Minibinder design against an Albimonas GNAT acetyltransferase

A tryptophan on a target helix was the most distinctive residue of the site, with small and nonpolar side chains beside it and charged ones around the edge. The target was an acetyltransferase (GNAT) family protein from Albimonas, possibly one domain of it, and the binder was a three-helix design of 63 residues. All structures and outcomes here came from computation, not from experiment.

Target sequence: MTRAPLSDPGAGSAAEPRPTGRVEIAEATSPEDLAAIRALCRAFRTWLMVRYVDHPDIIEAYYAEDRWEALLDDLPRLHAAPEGAILLARLDGRPAGCAMFAPLPEPDACEMKRMYVDGFARGTGVAAGLVEALCALAKARGRTVMRLDTGRIQVEAQALYARRGFVVRGPYYEAPPSLADFLVFMERPL

Starting binder: MLSKKEEKLEEKLLDLAYKFARGYATPEEQKEFIRLFRKFAKGGGKKFRKKLKKIANKYEPVI

The predicted pose of the binder on its target:
């Protein structure tokens, strides 16, 4: 007795190609995690220097090196739980990106800061994963809106945030005049 | 018009930018990239800036 060959006994059940990479996202708590966060934030600033090569005054006004390094030393205090959080993404165990939030003066609002995904992790879902994880954590912590600012010329970031439910809005703080024309403000209900 | 020395430094900076953009620059290479970038940001020509922007556009991380 012979039966017709199954269309493909391996179809849908065979050893499929391995996923291209495992993305793991968690709060940064250990000294090793925080060291990785600081390294990612330094890369973030360096790429802003490149992106704004025609506008060096933006970097001096917003990302001056001394102030940036002091900020990086202070991140655990600025984003302390439960009012804030720092998320670290790893791709196959390697630090790949970060995002963090901190409270805003408005009681229900918080702000996403220092969203960055390293070049080796581009196109792997790390950026979208960080946005969703951070928003979910902020919601679990009682926040009802996530806000952010980004550069007007950073169109790839704006497109990512729009796809993740952020909408453009007016400023939610008074920016220095040197920066005001270069900023886009966005928000997402949580 | 670039001198031979300036052309060599530009090539080194672009090689470092490529490594940095791909996430493979060592800490020492990252420091050297920043040092050269600052030097060329003050006096860099339009052609150099265009090449840097091209690398950034192709390999720029999400920010």
């Amino acid at each position: 007795m012979t039966r017709a060959p199954l269309s493909d006994p391996g179809a849908g059940s065979a050893a499929e190609p391995r996923p291209t990479g495992r993305v793991e996202i968690a709060e940064a708590t250990s000294p090793e995690d925080l060291a990785a966060i600081r390294a990612l934030c330094r890369a973030f600033r360096t790429w802003l220097m490149v992106r704004y090569v025609d506008h060096p005054d933006i970097i001096e006004a917003y990302y001056a090196e001394d102030r940036w390094e002091a900020l990086l030393d202070d991140l655990p205090r600025l984003h302390a739980a439960p009012e804030g959080a720092i998320l670290l993404a790893r791709l196959d165990g390697r630090p790949a990106g970060c995002a963090m939030f901190a409270p805003l003066p408005e009681p229900d609002a918080c702000e996403m800061k220092r969203m960055y995904v390293d070049g080796f992790a581009r196109g792997t879902g790390v950026a979208a994963g960080l946005v969703e994880a951070l928003c979910a954590l902020a919601k679990a912590r009682g926040r009802t809106v996530m806000r952010l600012d980004t550069g007007r010329i950073q169109v790839e970031a704006q497109a990512l945030y729009a796809r993740r439910g952020f909408v453009v809005r007016g400023p939610y703080y008074e920016a220095p005049p040197s920066l005001a024309d270069f900023l886009v403000f966005m928000e997402r209900p949580l | 018009m670039l001198s031979k020395k300036e052309e060599k430094l530009e090539e080194k900076l672009l090689d470092l930018a490529y490594k940095f953009a791909r996430g493979y620059a060592t800490p020492e290479e990252q420091k050297e990239f920043i040092r050269l970038f600052r030097k060329f940001a003050k006096g860099g020509g339009k052609k150099f800036r265009k090449k840097l922007k091209k690398i950034a556009n192709k390999y720029e991380p999400v920010i």

At the start, binder F20, F33 and F37 covered the target helix around T46, W47 and V50, while the binder's tail reached Y116. Each round made replacements in the binder and was compared with the best design so far.

Round 1. F20I was tried, and binding to the target rose, per the model. In the first helix, phenylalanine had touched target A43, T46 and W47, whereas isoleucine touched only T46. Binder Y24 gained contact with target F120, and binder Q30 and A56 gained hydrogen bonds to target T46 and W47. The smaller side chain may have let its neighbours settle. F20I was kept.

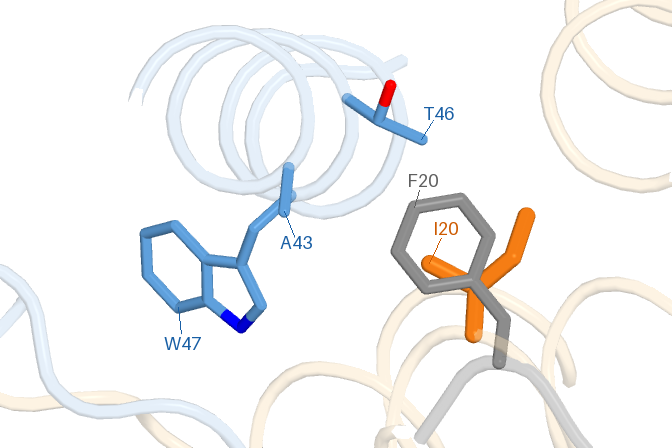
F20I beside target A43, T46 and W47, with the old side chain gray, the new one orange and target residues blue. The close-ups each come from a single predicted structure, whose polar contacts are dashed; some don't hold up in repeat predictions, and the text doesn't count them.

Round 2. With R49K+I63Q on the binder, predicted binding was up. In the third helix, lysine kept arginine's contact with target V53 but lost its salt bridge to D54. The terminal isoleucine had lain against target F44, W47 and Y116; glutamine instead met R122 and hydrogen-bonded to E156 and the G123 backbone. A polar end plausibly suited that charged edge, though neither replacement was tested alone. Both were carried forward.

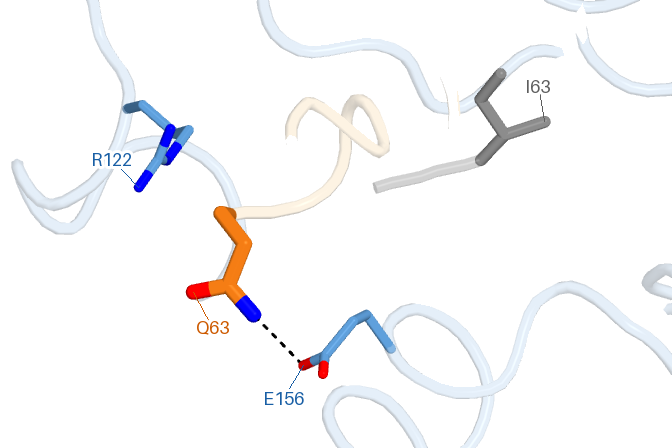
I63Q with target R122 and E156, the old binder laid onto the new pose.

Round 3. The modelled interface for R38K was likely worse than that of the best design so far. Lysine, in the second helix, kept the salt bridge to target E65 and no longer sat close to the like-charged R45. The contacts did not explain the loss, and arginine stayed.

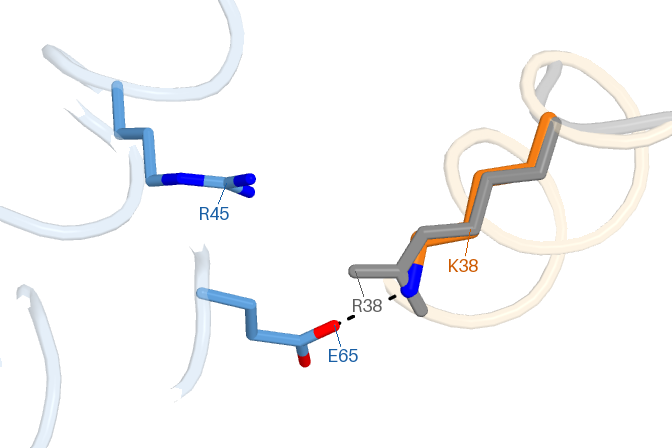
R38K with target R45 and E65.

Round 4. E60T+V62K pushed predicted binding far downward. Near the binder's end, glutamate had hydrogen-bonded to the backbone of target E156 and A157; the shorter threonine bonded to R51 instead. Valine had rested on target E156, A157 and L160, while lysine only grazed E156. The pose shifted, perhaps because the tail had lost both polar and nonpolar anchors. The pair was dropped.

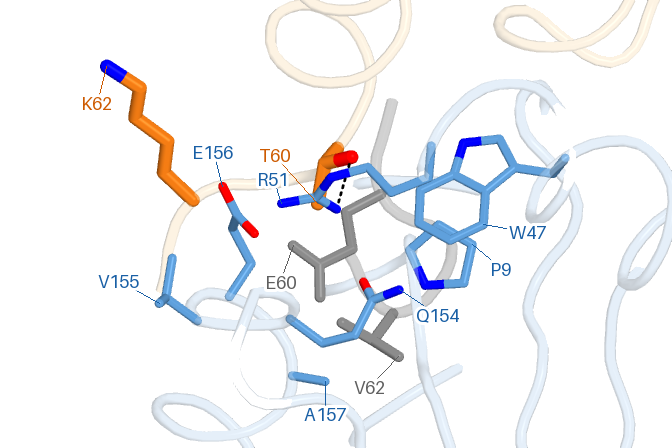
E60T+V62K with target residues including W47, R51, E156 and A157.

Round 5. For the I20F+R38K+A56H variant, modelled binding probably deteriorated. F20 regained target A43 and W47, and K38 exchanged the E65 salt bridge for contact with M49. In the third helix, H56 hydrogen-bonded to target W47 but lacked alanine's contact with R51. Binder E60 lost its bonds to the target backbone, a possible cost of the added bulk nearby. None was kept.

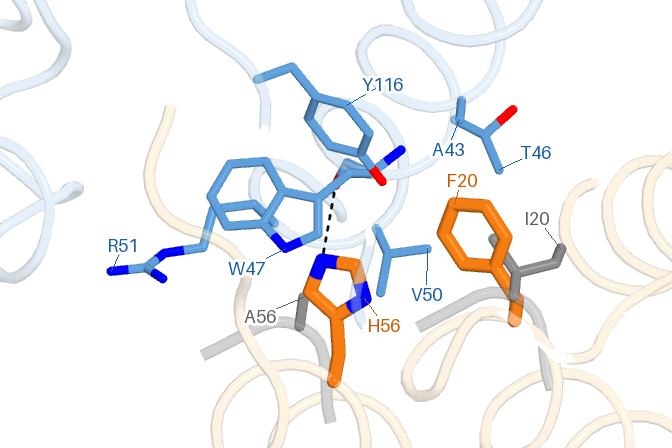
A56H and I20F with target residues including A43, T46, W47 and V50.

Round 6. According to the model, Y18E+I20F+A56H likely had no net effect on binding. Position 18, in the first helix, made no steady target contact as either residue. F20 again spanned target A43, T46 and W47, and H56 hydrogen-bonded to W47. A new salt bridge from binder K49 to target D54 may have helped offset binder E60's lost bond to the E156 backbone. The best design so far stood.

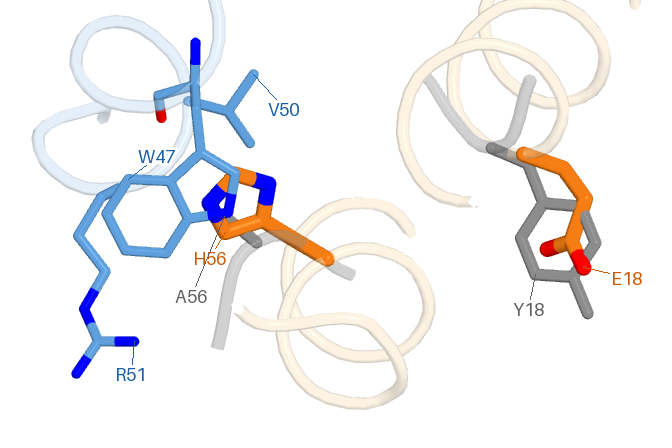
A56H and Y18E, shown with target W47, V50 and R51.

Round 7. I20F+A56H was tried, and computed binding dropped. F20 made its broader contacts and H56 bonded to target W47, but the pose shifted, binder Y59 left target R122 and binder E60 left Q154. Only Y18E separated this from round 6, suggesting an indirect effect of that residue. The pair was not adopted.

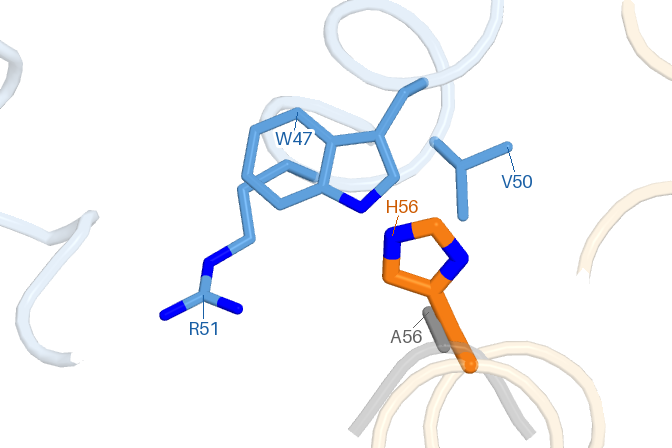
A56H with target W47, V50 and R51, the old binder laid onto the new pose.

Round 8. With I20F alone on the binder, predicted binding was sharply down. The ring added contact with target A43 and W47, but binder Q30 lost its hydrogen bond to T46 and binder E60 its bond to the A157 backbone. As in round 1, wider contact at position 20 seemed to come at other residues' expense in this setting. Isoleucine stayed.

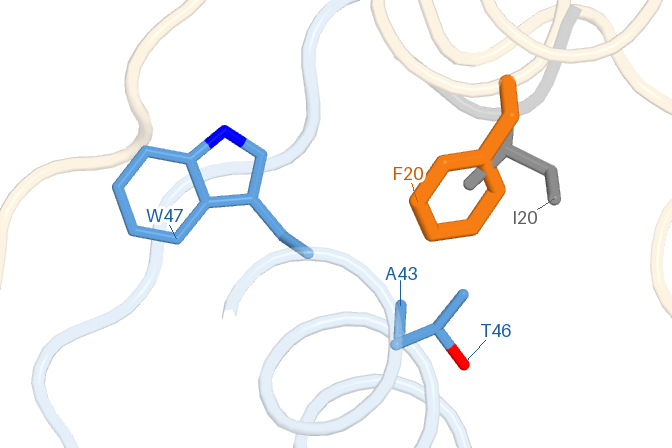
I20F with target A43, T46 and W47.

Round 9. The predicted interface for G23N+F37Y was far worse, and the model could not place the binder with confidence. The loop glycine had made a backbone hydrogen bond to target R94, and F37 had covered target M49, V50 and V53. Asparagine may have crowded the turn, or tyrosine's hydroxyl may have suited the nonpolar patch poorly. Both were discarded.

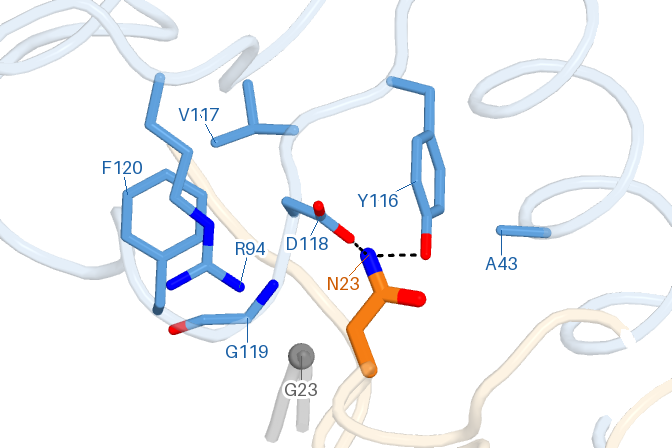
G23N with target residues including R94, D118, G119 and F120.

Round 10. R22V+Q30L+R38N pushed computed binding steeply downward. V22 preserved the backbone hydrogen bond with target F120. In the second helix, L30 lay against target R42, A43 and T46 but could not make glutamine's hydrogen bond, and the short, neutral N38 lost the E65 salt bridge. Those polar losses were plausible causes, and the set was dropped.

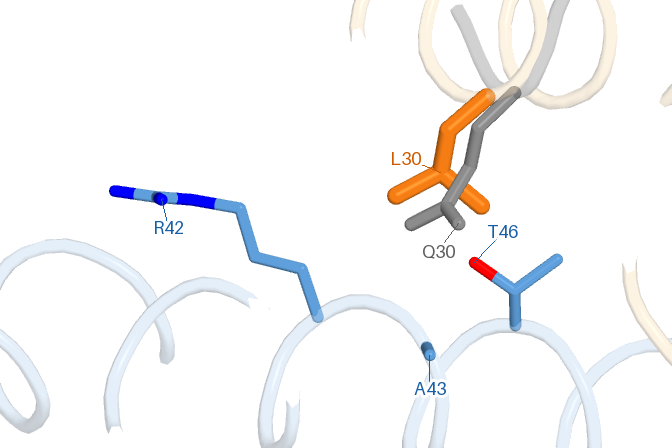
Q30L with target R42, A43 and T46.

Round 11. For the L52Y+P61V variant, predicted binding deteriorated greatly. In the third helix, tyrosine reached target V50 and V53, where leucine had only brushed V50. Proline had sat against target W47 and Y116 with a backbone bond to V117, while valine made no steady contact. The pose shifted and binder Q30 and A56 lost their hydrogen bonds. Either replacement could have been responsible, and neither was kept.

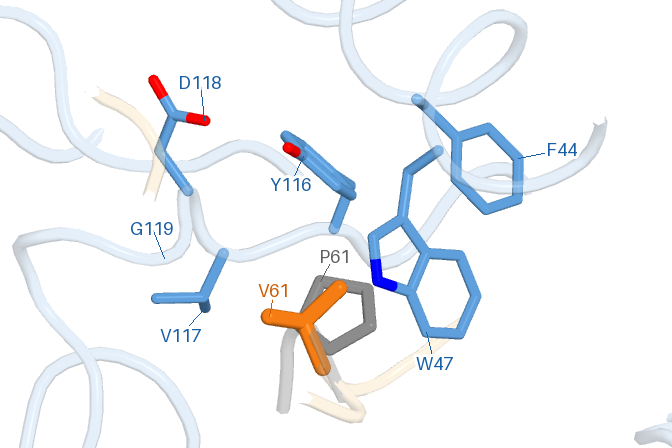
P61V with target residues including W47, Y116 and V117.

Round 12. By the model's account, A56H alone greatly diminished binding. Histidine touched target W47, V50 and R51, as alanine had, and still hydrogen-bonded to W47. Binder E60 gained a salt bridge to R51 but lost Q154 and its bond to the E156 backbone, and binder Y59 left target R122. The ring seemed to disturb this arrangement of the tail, so alanine stayed.

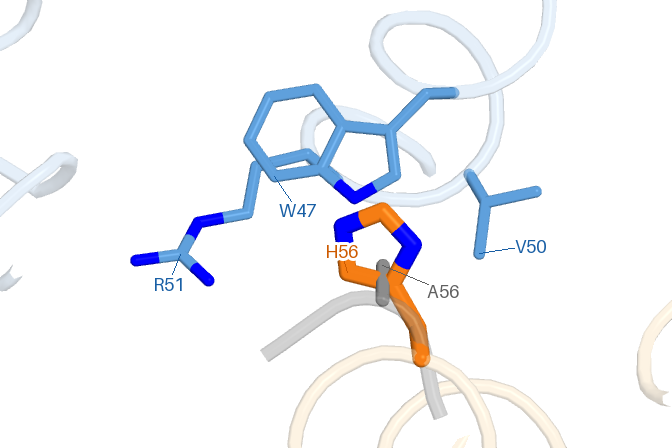
A56H with target W47, V50 and R51.

Round 13. I20A+N57D was tried, and binding fell a long way, per the model. Alanine gave up target T46 and barely reached D118. In the third helix, aspartate formed a salt bridge with target R51, which asparagine had hardly touched, while binder E60 lost its bond to the E156 backbone. The new charge pair apparently could not cover those losses, and both replacements were dropped.

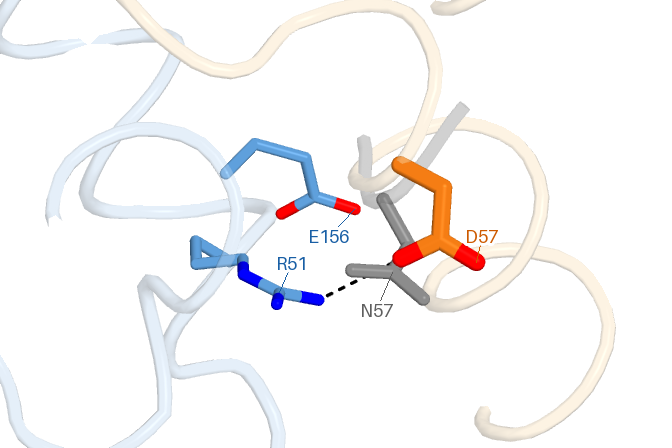
N57D with target R51 and E156.

Round 14. With I20F+A56H+P61K on the binder, predicted binding was far up. F20 covered target A43, T46 and W47, and H56 lay against W47, V50 and R51. K61 lost proline's contacts and made no steady ones of its own. In a shifted pose, binder E60 gained a hydrogen bond to target W47 and a salt bridge to R122. Only P61K separated this from round 7, so it made the difference alongside those two rings, perhaps by freeing the tail to rearrange. All three were carried forward.

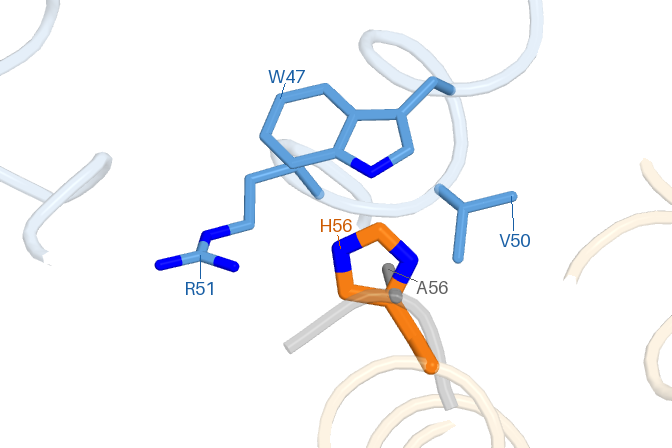
A56H with target W47, V50 and R51.

Round 15. The modelled interface for A17F+E60T was likely worse than that of the best design so far. In the first helix, F17 reached target W47 and V50, where alanine had made no steady contact. T60 touched only target E156, giving up the W47 hydrogen bond and the R122 salt bridge. That loss may have outweighed the added packing, and the pair was not kept.

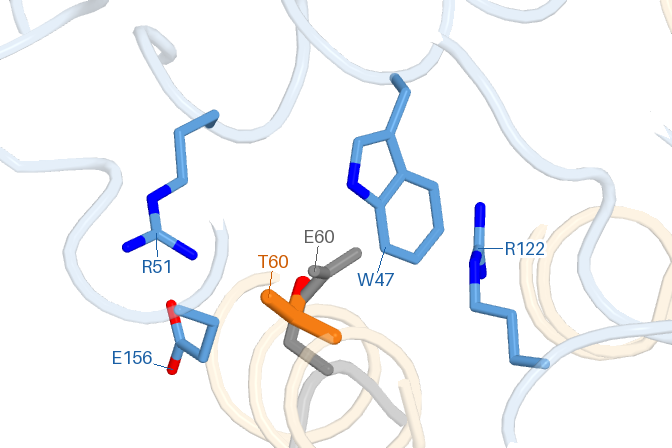
E60T with target W47, R51, R122 and E156.

Round 16. R22K+H56D+E60T pushed predicted binding far downward. K22 retained the backbone bond with target F120, although binder Y24 lost contact there. D56 gained a salt bridge to target R51 and a hydrogen bond to W47 but no longer packed against that tryptophan. T60 also bonded to W47 but lacked the R122 salt bridge. The new polar bonds seemingly did not make up for these losses, and the set was discarded.

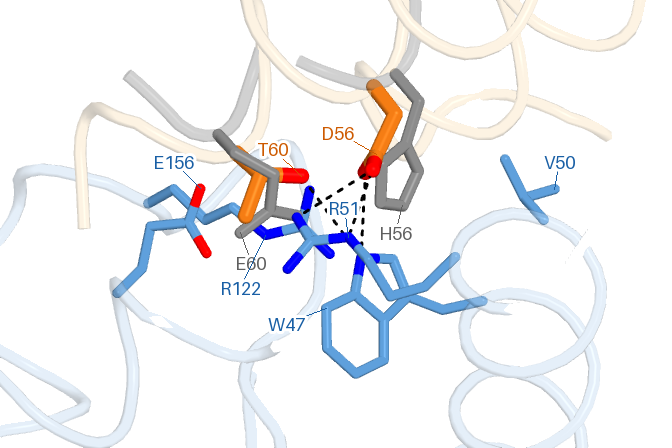
E60T and H56D with target W47, V50, R51, R122 and E156.

The best design overall came from round 14. It differed from the start by R49K+A56H+P61K+I63Q, with position 20 back at phenylalanine. It was predicted to bind far better than the start, with a confidently modelled interface.

Final binder: MLSKKEEKLEEKLLDLAYKFARGYATPEEQKEFIRLFRKFAKGGGKKFKKKLKKIHNKYEKVQ

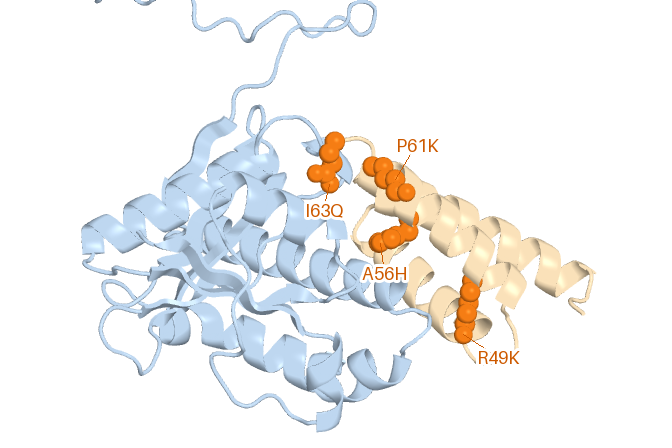
The final complex, with the target pale blue, the binder pale orange and side chains that differ from the start as orange spheres.

The predictions favored nonpolar cover for target T46, W47, M49, V50 and V53, supplied mainly by binder F20, F33, I34, F37 and L52, with H56 against the tryptophan. The rings at 20 and 56 were favored together with K61; with proline there, isoleucine and alanine did better. Around this core, the favored design had glycine at 23 for target R94, glutamine at 30 for T46, arginine at 38 for E65, lysine at 53 for D54, glutamate at 60 for W47 and R122, and a polar end at 63.

The predictions argued against lysine at 38 and against adding either ring alone. Threonine at 60, aspartate at 56 or 57, and G23N+F37Y also appeared only in losing designs, though always in combination. Extra packing or a new salt bridge to target R51 was generally not favored when existing polar contacts were lost with it.